Side-chain substitutions in a minibinder for glycolipid transfer protein

A tryptophan, followed along its helix by isoleucine and valine, marked the binding site on bovine glycolipid transfer protein. The binder was a 93-residue miniprotein that met this target with two helices. Every structure and every effect on binding was a computed judgment of a modelled interface, not a measurement.

Target sequence: ALLAEHLLRPLPADKQIETGPFLEAVSHLPPFFDCLGSPVFTPIKADISGNITKIKAVYDTNPTKFRTLQNILEVEKEMYGAEWPKVGATLALMWLKRGLRFIQVFLQSICDGERDENHPNLIRVNATKAYEMALKKYHGWIVQKIFQAALYAAPYKSDFLKALSKGQNVTEEECLEKVRLFLVNYTATIDVIYEMYTRMNAELNYKV

Starting binder: GLEARKQLTLLLIRLLRKELGEYEREMRRLRRELRRVIAEEKRDPENREALKKRRRKIEEELEVGRRRHKFLQRFLNVLQAELAEIEAEMARN

In silico complex, binder last:
């Protein structure tokens, strides 16, 4: 429901992601964090929302010049020189992609049926995998400890799926099929963004 | 138990406050430097492009710092709310 109504576009042949449509599609994702059952995700939700807003503000100054995500990096690299990539929309998208990867890894893990044999009905293993793969490296040890405690108390999978479908009268399998549909273009898009950051030597490893 | 959770929460709050204080100090330093560069830019039109570049560099550093500070502040707010809940629960027992 929440995800299936806002599918991302298929990648074009040249793998260039148009900024406007991308921002519109991902703007619907921050509420996902409300489904995880812990207030410690509120800072992540807010960070994602803020990064989307920052990229939009840059894009709106010249939509033609910033038509694609690659244009953003190219233009800002030329504009800012030595301070790039720790600037502007480049920095915002750098953090946004990590938040988007968290969502992608978590949802894929759920759809793949990954579970902890000792707690098979919790989403703990799924959220832990997503955190470790997407965010942990970029968080200082204090933030990591906060998440470690929160992820231990992860909710039931059934409660998560019910929250994700917003009370729609669908089975869990119907919900998962909608998530699988969403993931097709979503995963492909995130992979391209990550590849772009690597190719342009734009990735930073500093911690927050 | 509740006491152990309280002590861990208090420790994390203390650590976050220290780190936030360090960021607040650095941002104050950068804002002072920014004011100096802006004033110098007005007084020295001959070097305007170089000073404008330096100004922009400081502004980007401030933006990064504001984002990091805001991020950490939100975690502090979450932990403070958790502490209040723990203390309320302890008062009921």
């Amino acid at each position: 429901a929440l995800l299936a109504e806002h599918l991302l576009r298929p990648l074009p042949a040249d793998k260039q992601i148009e900024t406007g449509p991308f921002l519109e599609a991902v703007s619907h994702l921050p509420p996902f964090f409300d489904c995880l059952g812990s207030p410690v995700f509120t800072p992540i939700k807010a960070d994602i929302s803020g990064n989307i807003t920052k990229i939009k503000a840059v894009y709106d100054t010249n939509p033609t010049k910033f038509r694609t995500l690659q244009n953003i990096l190219e233009v800002e690299k030329e504009m800012y020189g030595a301070e790039w990539p720790k600037v502007g929309a480049t920095l915002a998208l750098m953090w946004l992609k990590r938040g988007l990867r968290f969502i992608q890894v978590f949802l894929q893990s759920i759809c793949d049926g990954e579970r902890d044999e000792n707690h098979p009905n919790l989403i703990r293993v799924n959220a832990t995998k997503a955190y470790e793969m997407a965010l942990k490296k970029y968080h200082g040890w204090i933030v990591q400890k906060i998440f470690q405690a929160a992820l231990y108390a992860a909710p039931y999978k059934s409660d998560f799926l019910k929250a994700l479908s917003k009370g729609q009268n669908v089975t869990e399998e119907e919900c998962l099929e909608k998530v699988r549909l969403f993931l097709v273009n979503y995963t492909a898009t995130i992979d391209v963004i990550y590849e772009m950051y690597t190719r342009m030597n734009a990735e930073l490893n500093y911690k927050v | 138990g509740l006491e152990a959770r309280k002590q861990l929460t208090l420790l994390l709050i203390r650590l976050l406050r220290k780190e936030l204080g360090e960021y607040e100090r650095e941002m104050r330093r950068l804002r002072r430097e920014l004011r100096r560069v802006i004033a110098e830019e007005k007084r020295d039109p001959e070097n305007r492009e170089a000073l404008k570049k330096r100004r922009r560099k400081i502004e980007e550093e401030l933006e990064v710092g504001r984002r990091r500070h805001k991020f950490l502040q939100r975690f502090l707010n979450v932990l403070q709310a958790e502490l209040a809940e723990i203390e309320a629960e302890m008062a009921r027992n």

Each design was made from, and compared with, the best binder so far, called the reference.

1. Arg56Leu replaced a second-helix arginine that rested against target Tyr80. Binding was predicted to hold about level, and the reference was kept. The leucine met target Glu83 instead, suggesting that the arginine's contact was dispensable.

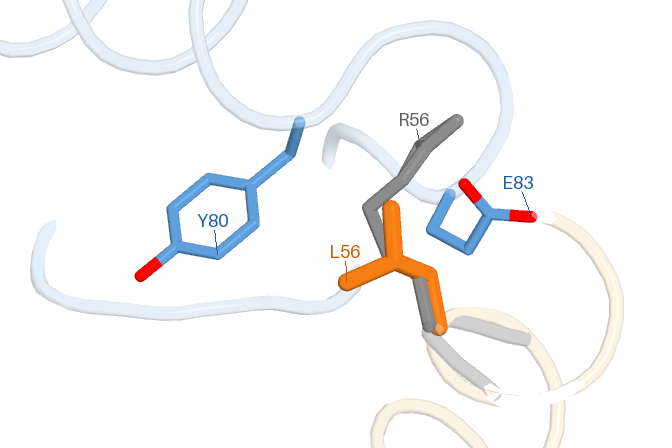
Arg56Leu near target Tyr80 and Glu83, with the old binder overlaid on the new pose, the old side chain gray, the new one orange and target residues blue. Each close-up shows one of several predicted models, with close polar atoms joined by dashes; only those that persist from model to model count as bonds in the text.

2. Val78Met lengthened a second-helix side chain lying against target Pro39, Val40 and Pro43. The substitution left predicted binding much as it was and was not retained. Methionine touched the same residues, so its extra length apparently added little.

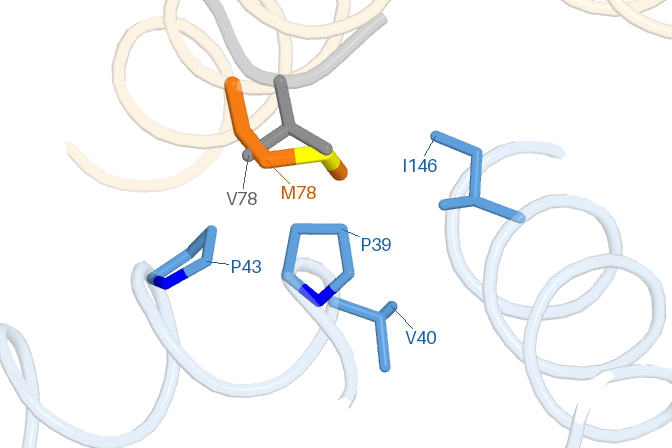
Val78Met with target Pro39, Val40, Pro43 and Ile146.

3. Arg67Ile removed a second-helix arginine that hydrogen-bonded to target Asn51 and lay against Trp95. When it was applied, predicted binding went down slightly, and the reference stood. Isoleucine only grazed target Leu91, Tyr206 and Val208, and was probably too short to reach the arginine's partners.

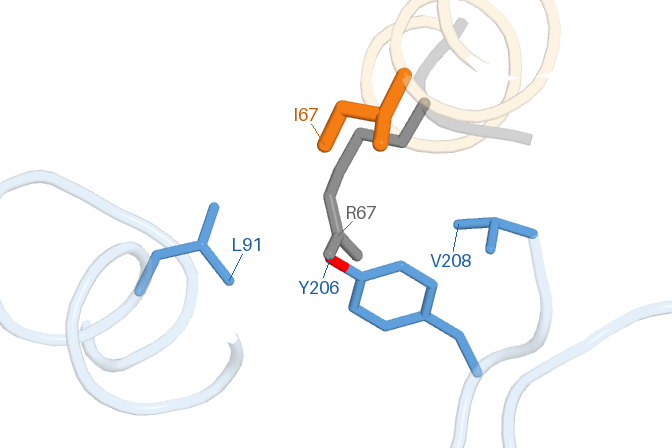
Arg67Ile, overlaid, with target Leu91, Tyr206 and Val208.

4. Leu12Met, Leu15Val and Leu72Ile were combined. On the first helix, binder Leu12 had brushed target Ile142, Lys145 and Ile146, and binder Leu15 had covered target Trp141 and Ile142; on the second, Leu72 had grazed target Val143. The predicted consequence was far worse binding, and the set was dropped. No reliable pose emerged, and no single substitution could be blamed.

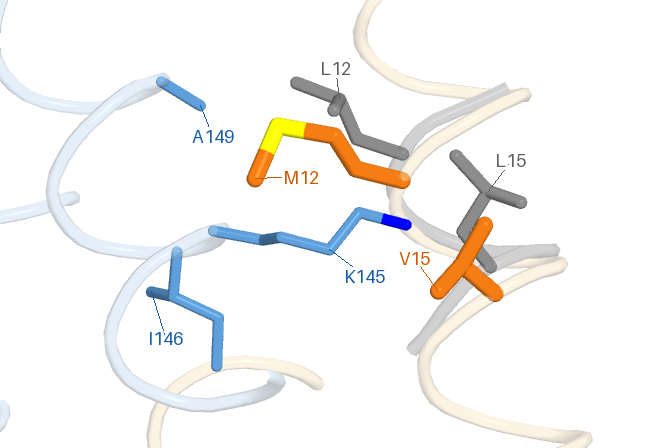
Leu12Met and Leu15Val, overlaid, with target Lys145, Ile146 and Ala149.

5. Lys57Tyr, Phe71Asn and Arg74Tyr altered the second helix. The lysine had touched target Glu83 and the arginine target Pro43 and Ala46, while the phenylalanine sat among target Pro43, Ile44, Asp47, His139 and Val208. Together they greatly weakened predicted binding and were discarded. The binder could not be placed with confidence; loss of the enclosed aromatic ring was one plausible cause.

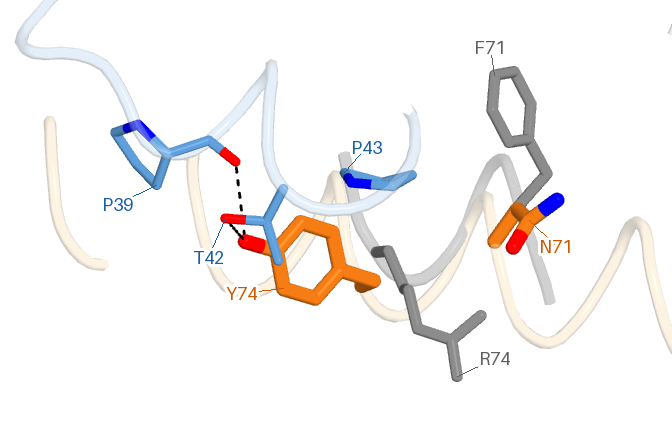
Arg74Tyr and Phe71Asn, overlaid, with target Pro39, Thr42 and Pro43.

6. Arg5Met, Arg56Leu and Leu79His changed, respectively, a first-helix residue without a steady target partner, the neighbor of target Tyr80, and a second-helix leucine against target Ile146. With these applied, predicted binding fell sharply, and the reference remained. The pose was uncertain. Since Arg56Leu alone had been neutral, suspicion fell on the others, particularly the polar histidine replacing a nonpolar contact.

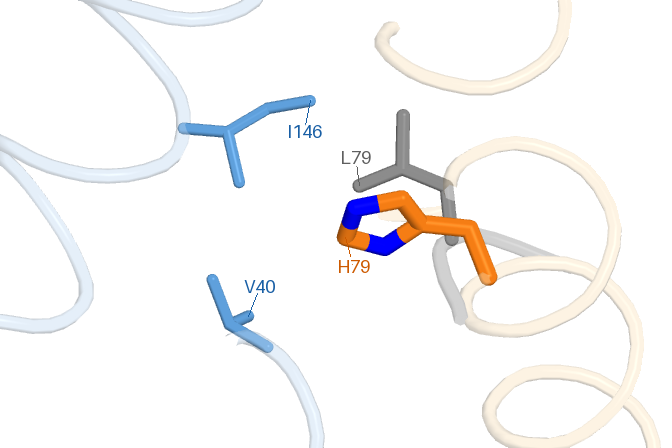
Leu79His with target Val40 and Ile146.

7. Leu16Val, Glu60Trp and Phe71Lys spanned both helices. The leucine had touched target Ile142, the glutamate target Tyr80 and Val87, and the phenylalanine the pocket around target Ile44 and His139. Binding was predicted to worsen greatly, and none was kept. No dependable pose was found. Putting a charge in the aromatic pocket may have been costly, although that change was not isolated.

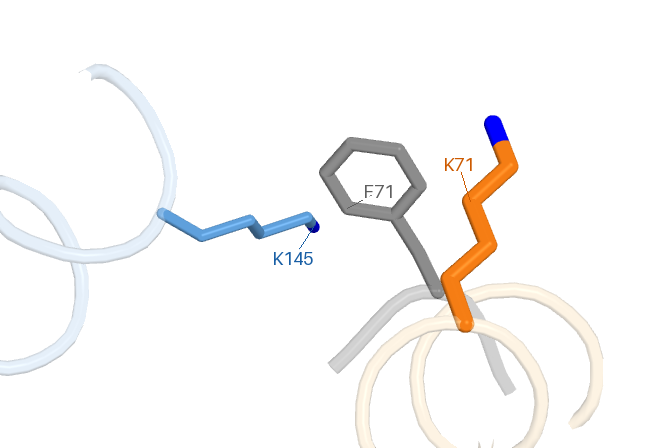
Phe71Lys, overlaid, with target Lys145.

8. Leu12Phe enlarged the first-helix residue that had only brushed target Ile142, Lys145 and Ile146. It strengthened predicted binding, and this design became the reference. The ring settled against target Lys145, Ile146 and Ala149, probably filling space that leucine had left open, and binder Val78 gained contact with target Thr42.

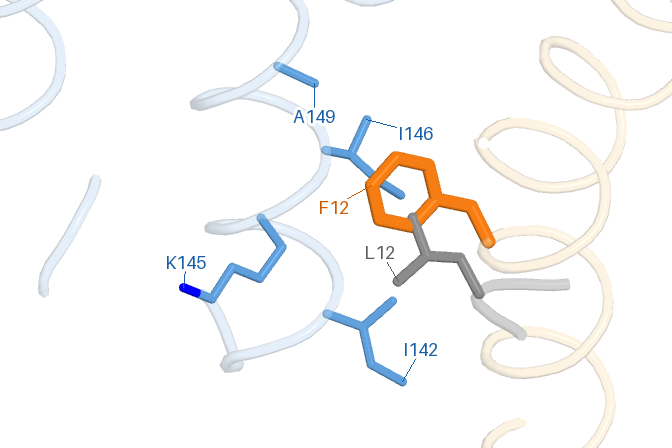
Leu12Phe with target Ile142, Lys145, Ile146 and Ala149.

9. Arg68Asp reversed the charge of a second-helix residue resting on target Val208. Applied alone, it sent predicted binding steeply down, and the reference was unchanged. Without a trustworthy pose, there were no contacts to explain the loss.

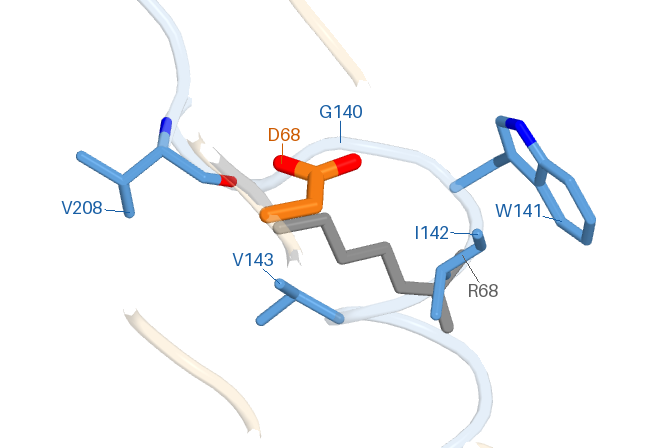
Arg68Asp, overlaid, with target Trp141, Ile142, Val143 and Val208.

10. Arg56Trp, Arg74Lys and Leu79Ile were made together on the second helix. Binder Arg56 had grazed target Ala82, Arg74 had lain against target Pro43 and Ala46, and Leu79 had skimmed target Ile146. The computed consequence was worse binding, so they were set aside. Tryptophan met target Ala82 and Glu83, and the other two kept their partners. Binder Arg67 lost its hydrogen bond to target Asn51, while binder Arg68 gained one to the backbone of target Lys207. These mixed changes gave no clear explanation.

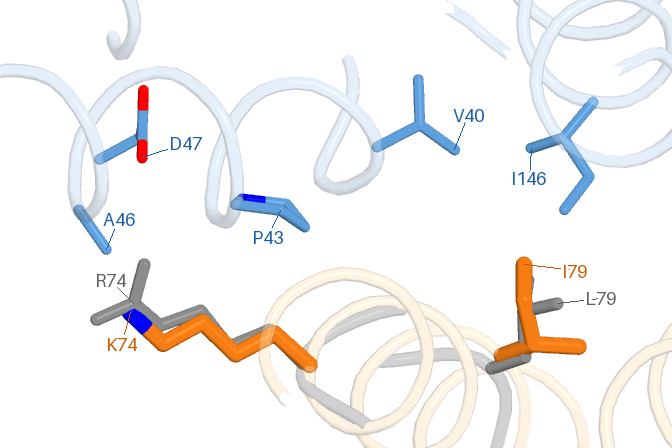
Arg74Lys and Leu79Ile with target Pro43, Ala46, Asp47 and Ile146.

11. Leu15Glu, Glu63Asn and Arg68Asp were combined. The leucine had covered target Trp141 and Ile142, the second-helix glutamate had scarcely reached target Lys86 and Leu91, and the arginine had touched target Val208. The trio greatly strengthened predicted binding and joined Phe12 in the reference. Binder Glu15 and Asp68 kept their predecessors' partners, while Asn63 had no steady one. Binder Glu59 no longer lay near target Glu83, perhaps easing repulsion, but the contacts did not explain why Arg68Asp fared so differently in company.

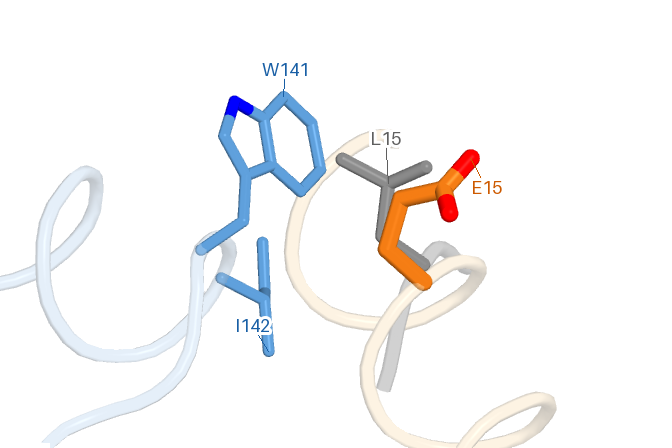
Leu15Glu with target Trp141 and Ile142.

12. Glu19Val, Val64Tyr and Phe75Ile came next. The first-helix glutamate had grazed target Ile142 and Val208; on the second helix, the valine had touched target Lys86, and the phenylalanine target Val40, Pro43, Val143, Ile146 and Phe147. When they were applied, predicted binding dropped far below the reference, which was retained. The binder's placement was unresolved. Isoleucine may have underfilled the nonpolar hollow, or tyrosine crowded its neighbors.

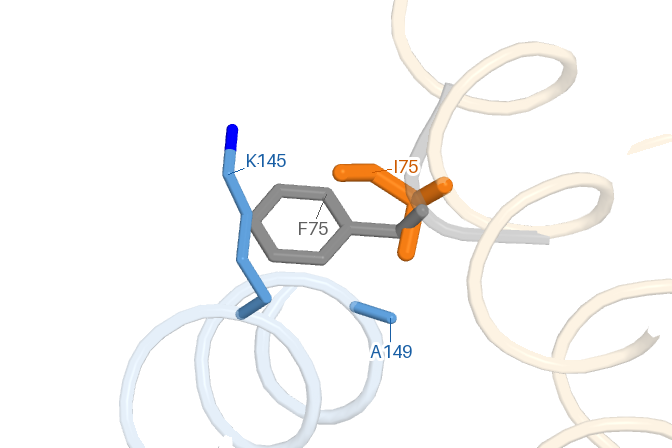
Phe75Ile, overlaid, with target Lys145 and Ala149.

13. Glu60Gly removed a second-helix side chain lying against target Glu83 and Val87. Binding was predicted to improve, and the design became the reference. Glycine made only glancing contact with target Glu83 and Lys86, but binder Arg56 now reached target Ala82 and Glu83, and binder Lys57 met target Ala82. Removing one acid from beside another probably eased the local fit, although binder Arg67 lost its hydrogen bond to target Asn51.

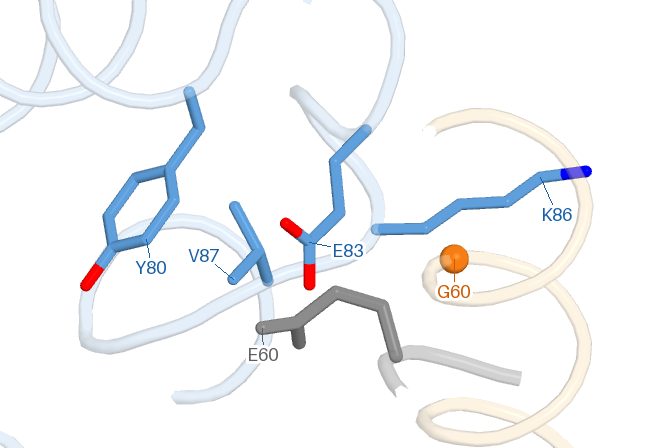
Glu60Gly with target Tyr80, Glu83, Lys86 and Val87.

14. Asn63Val replaced a second-helix asparagine that by now hydrogen-bonded to target Glu83 and the backbone of target Lys86. It weakened predicted binding and was not retained. Valine found no steady partner, and its side chain's inability to form those bonds was the likely reason.

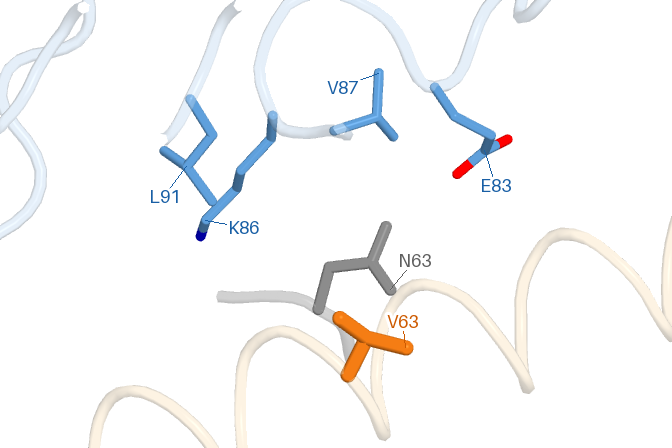
Asn63Val with target Glu83, Lys86, Val87 and Leu91.

The best overall was design 13, carrying Leu12Phe, Leu15Glu, Glu60Gly, Glu63Asn and Arg68Asp. Its interface was modelled with confidence, and it was predicted to bind far better than the starting binder.

Final binder: GLEARKQLTLLFIRELRKELGEYEREMRRLRRELRRVIAEEKRDPENREALKKRRRKIEGELNVGRRDHKFLQRFLNVLQAELAEIEAEMARN

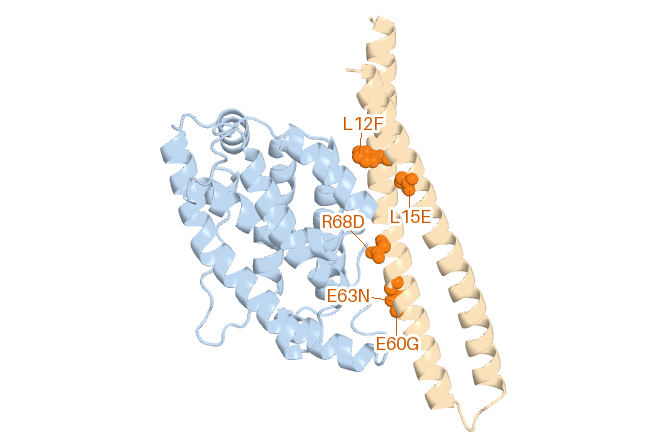
The final complex, with the target pale blue, the binder pale orange and side chains differing from the start as orange spheres.

The predictions favored an aromatic core in the binder: Phe12 against the target helix bearing Ile142 and Ile146, Phe71 beside target Ile44 and His139, and Phe75 between target Pro43 and Phe147. Of these, only Phe12 was tested alone. Nonpolar binder residues Leu16, Val78 and Leu79 bordered the core, and binder Arg67 and Arg74 formed salt bridges with target Asp47. Near the target loop holding Glu83 and Lys86, the predictions preferred glycine at binder position 60 and a hydrogen-bonding asparagine at 63. Binder Glu15 and Asp68 were favored only as a set with Asn63. The changes to avoid were Arg68Asp alone, branched nonpolar residues at binder positions 63 or 67, and, on the evidence of combined substitutions only, histidine at 79 or loss of the rings at 71 and 75.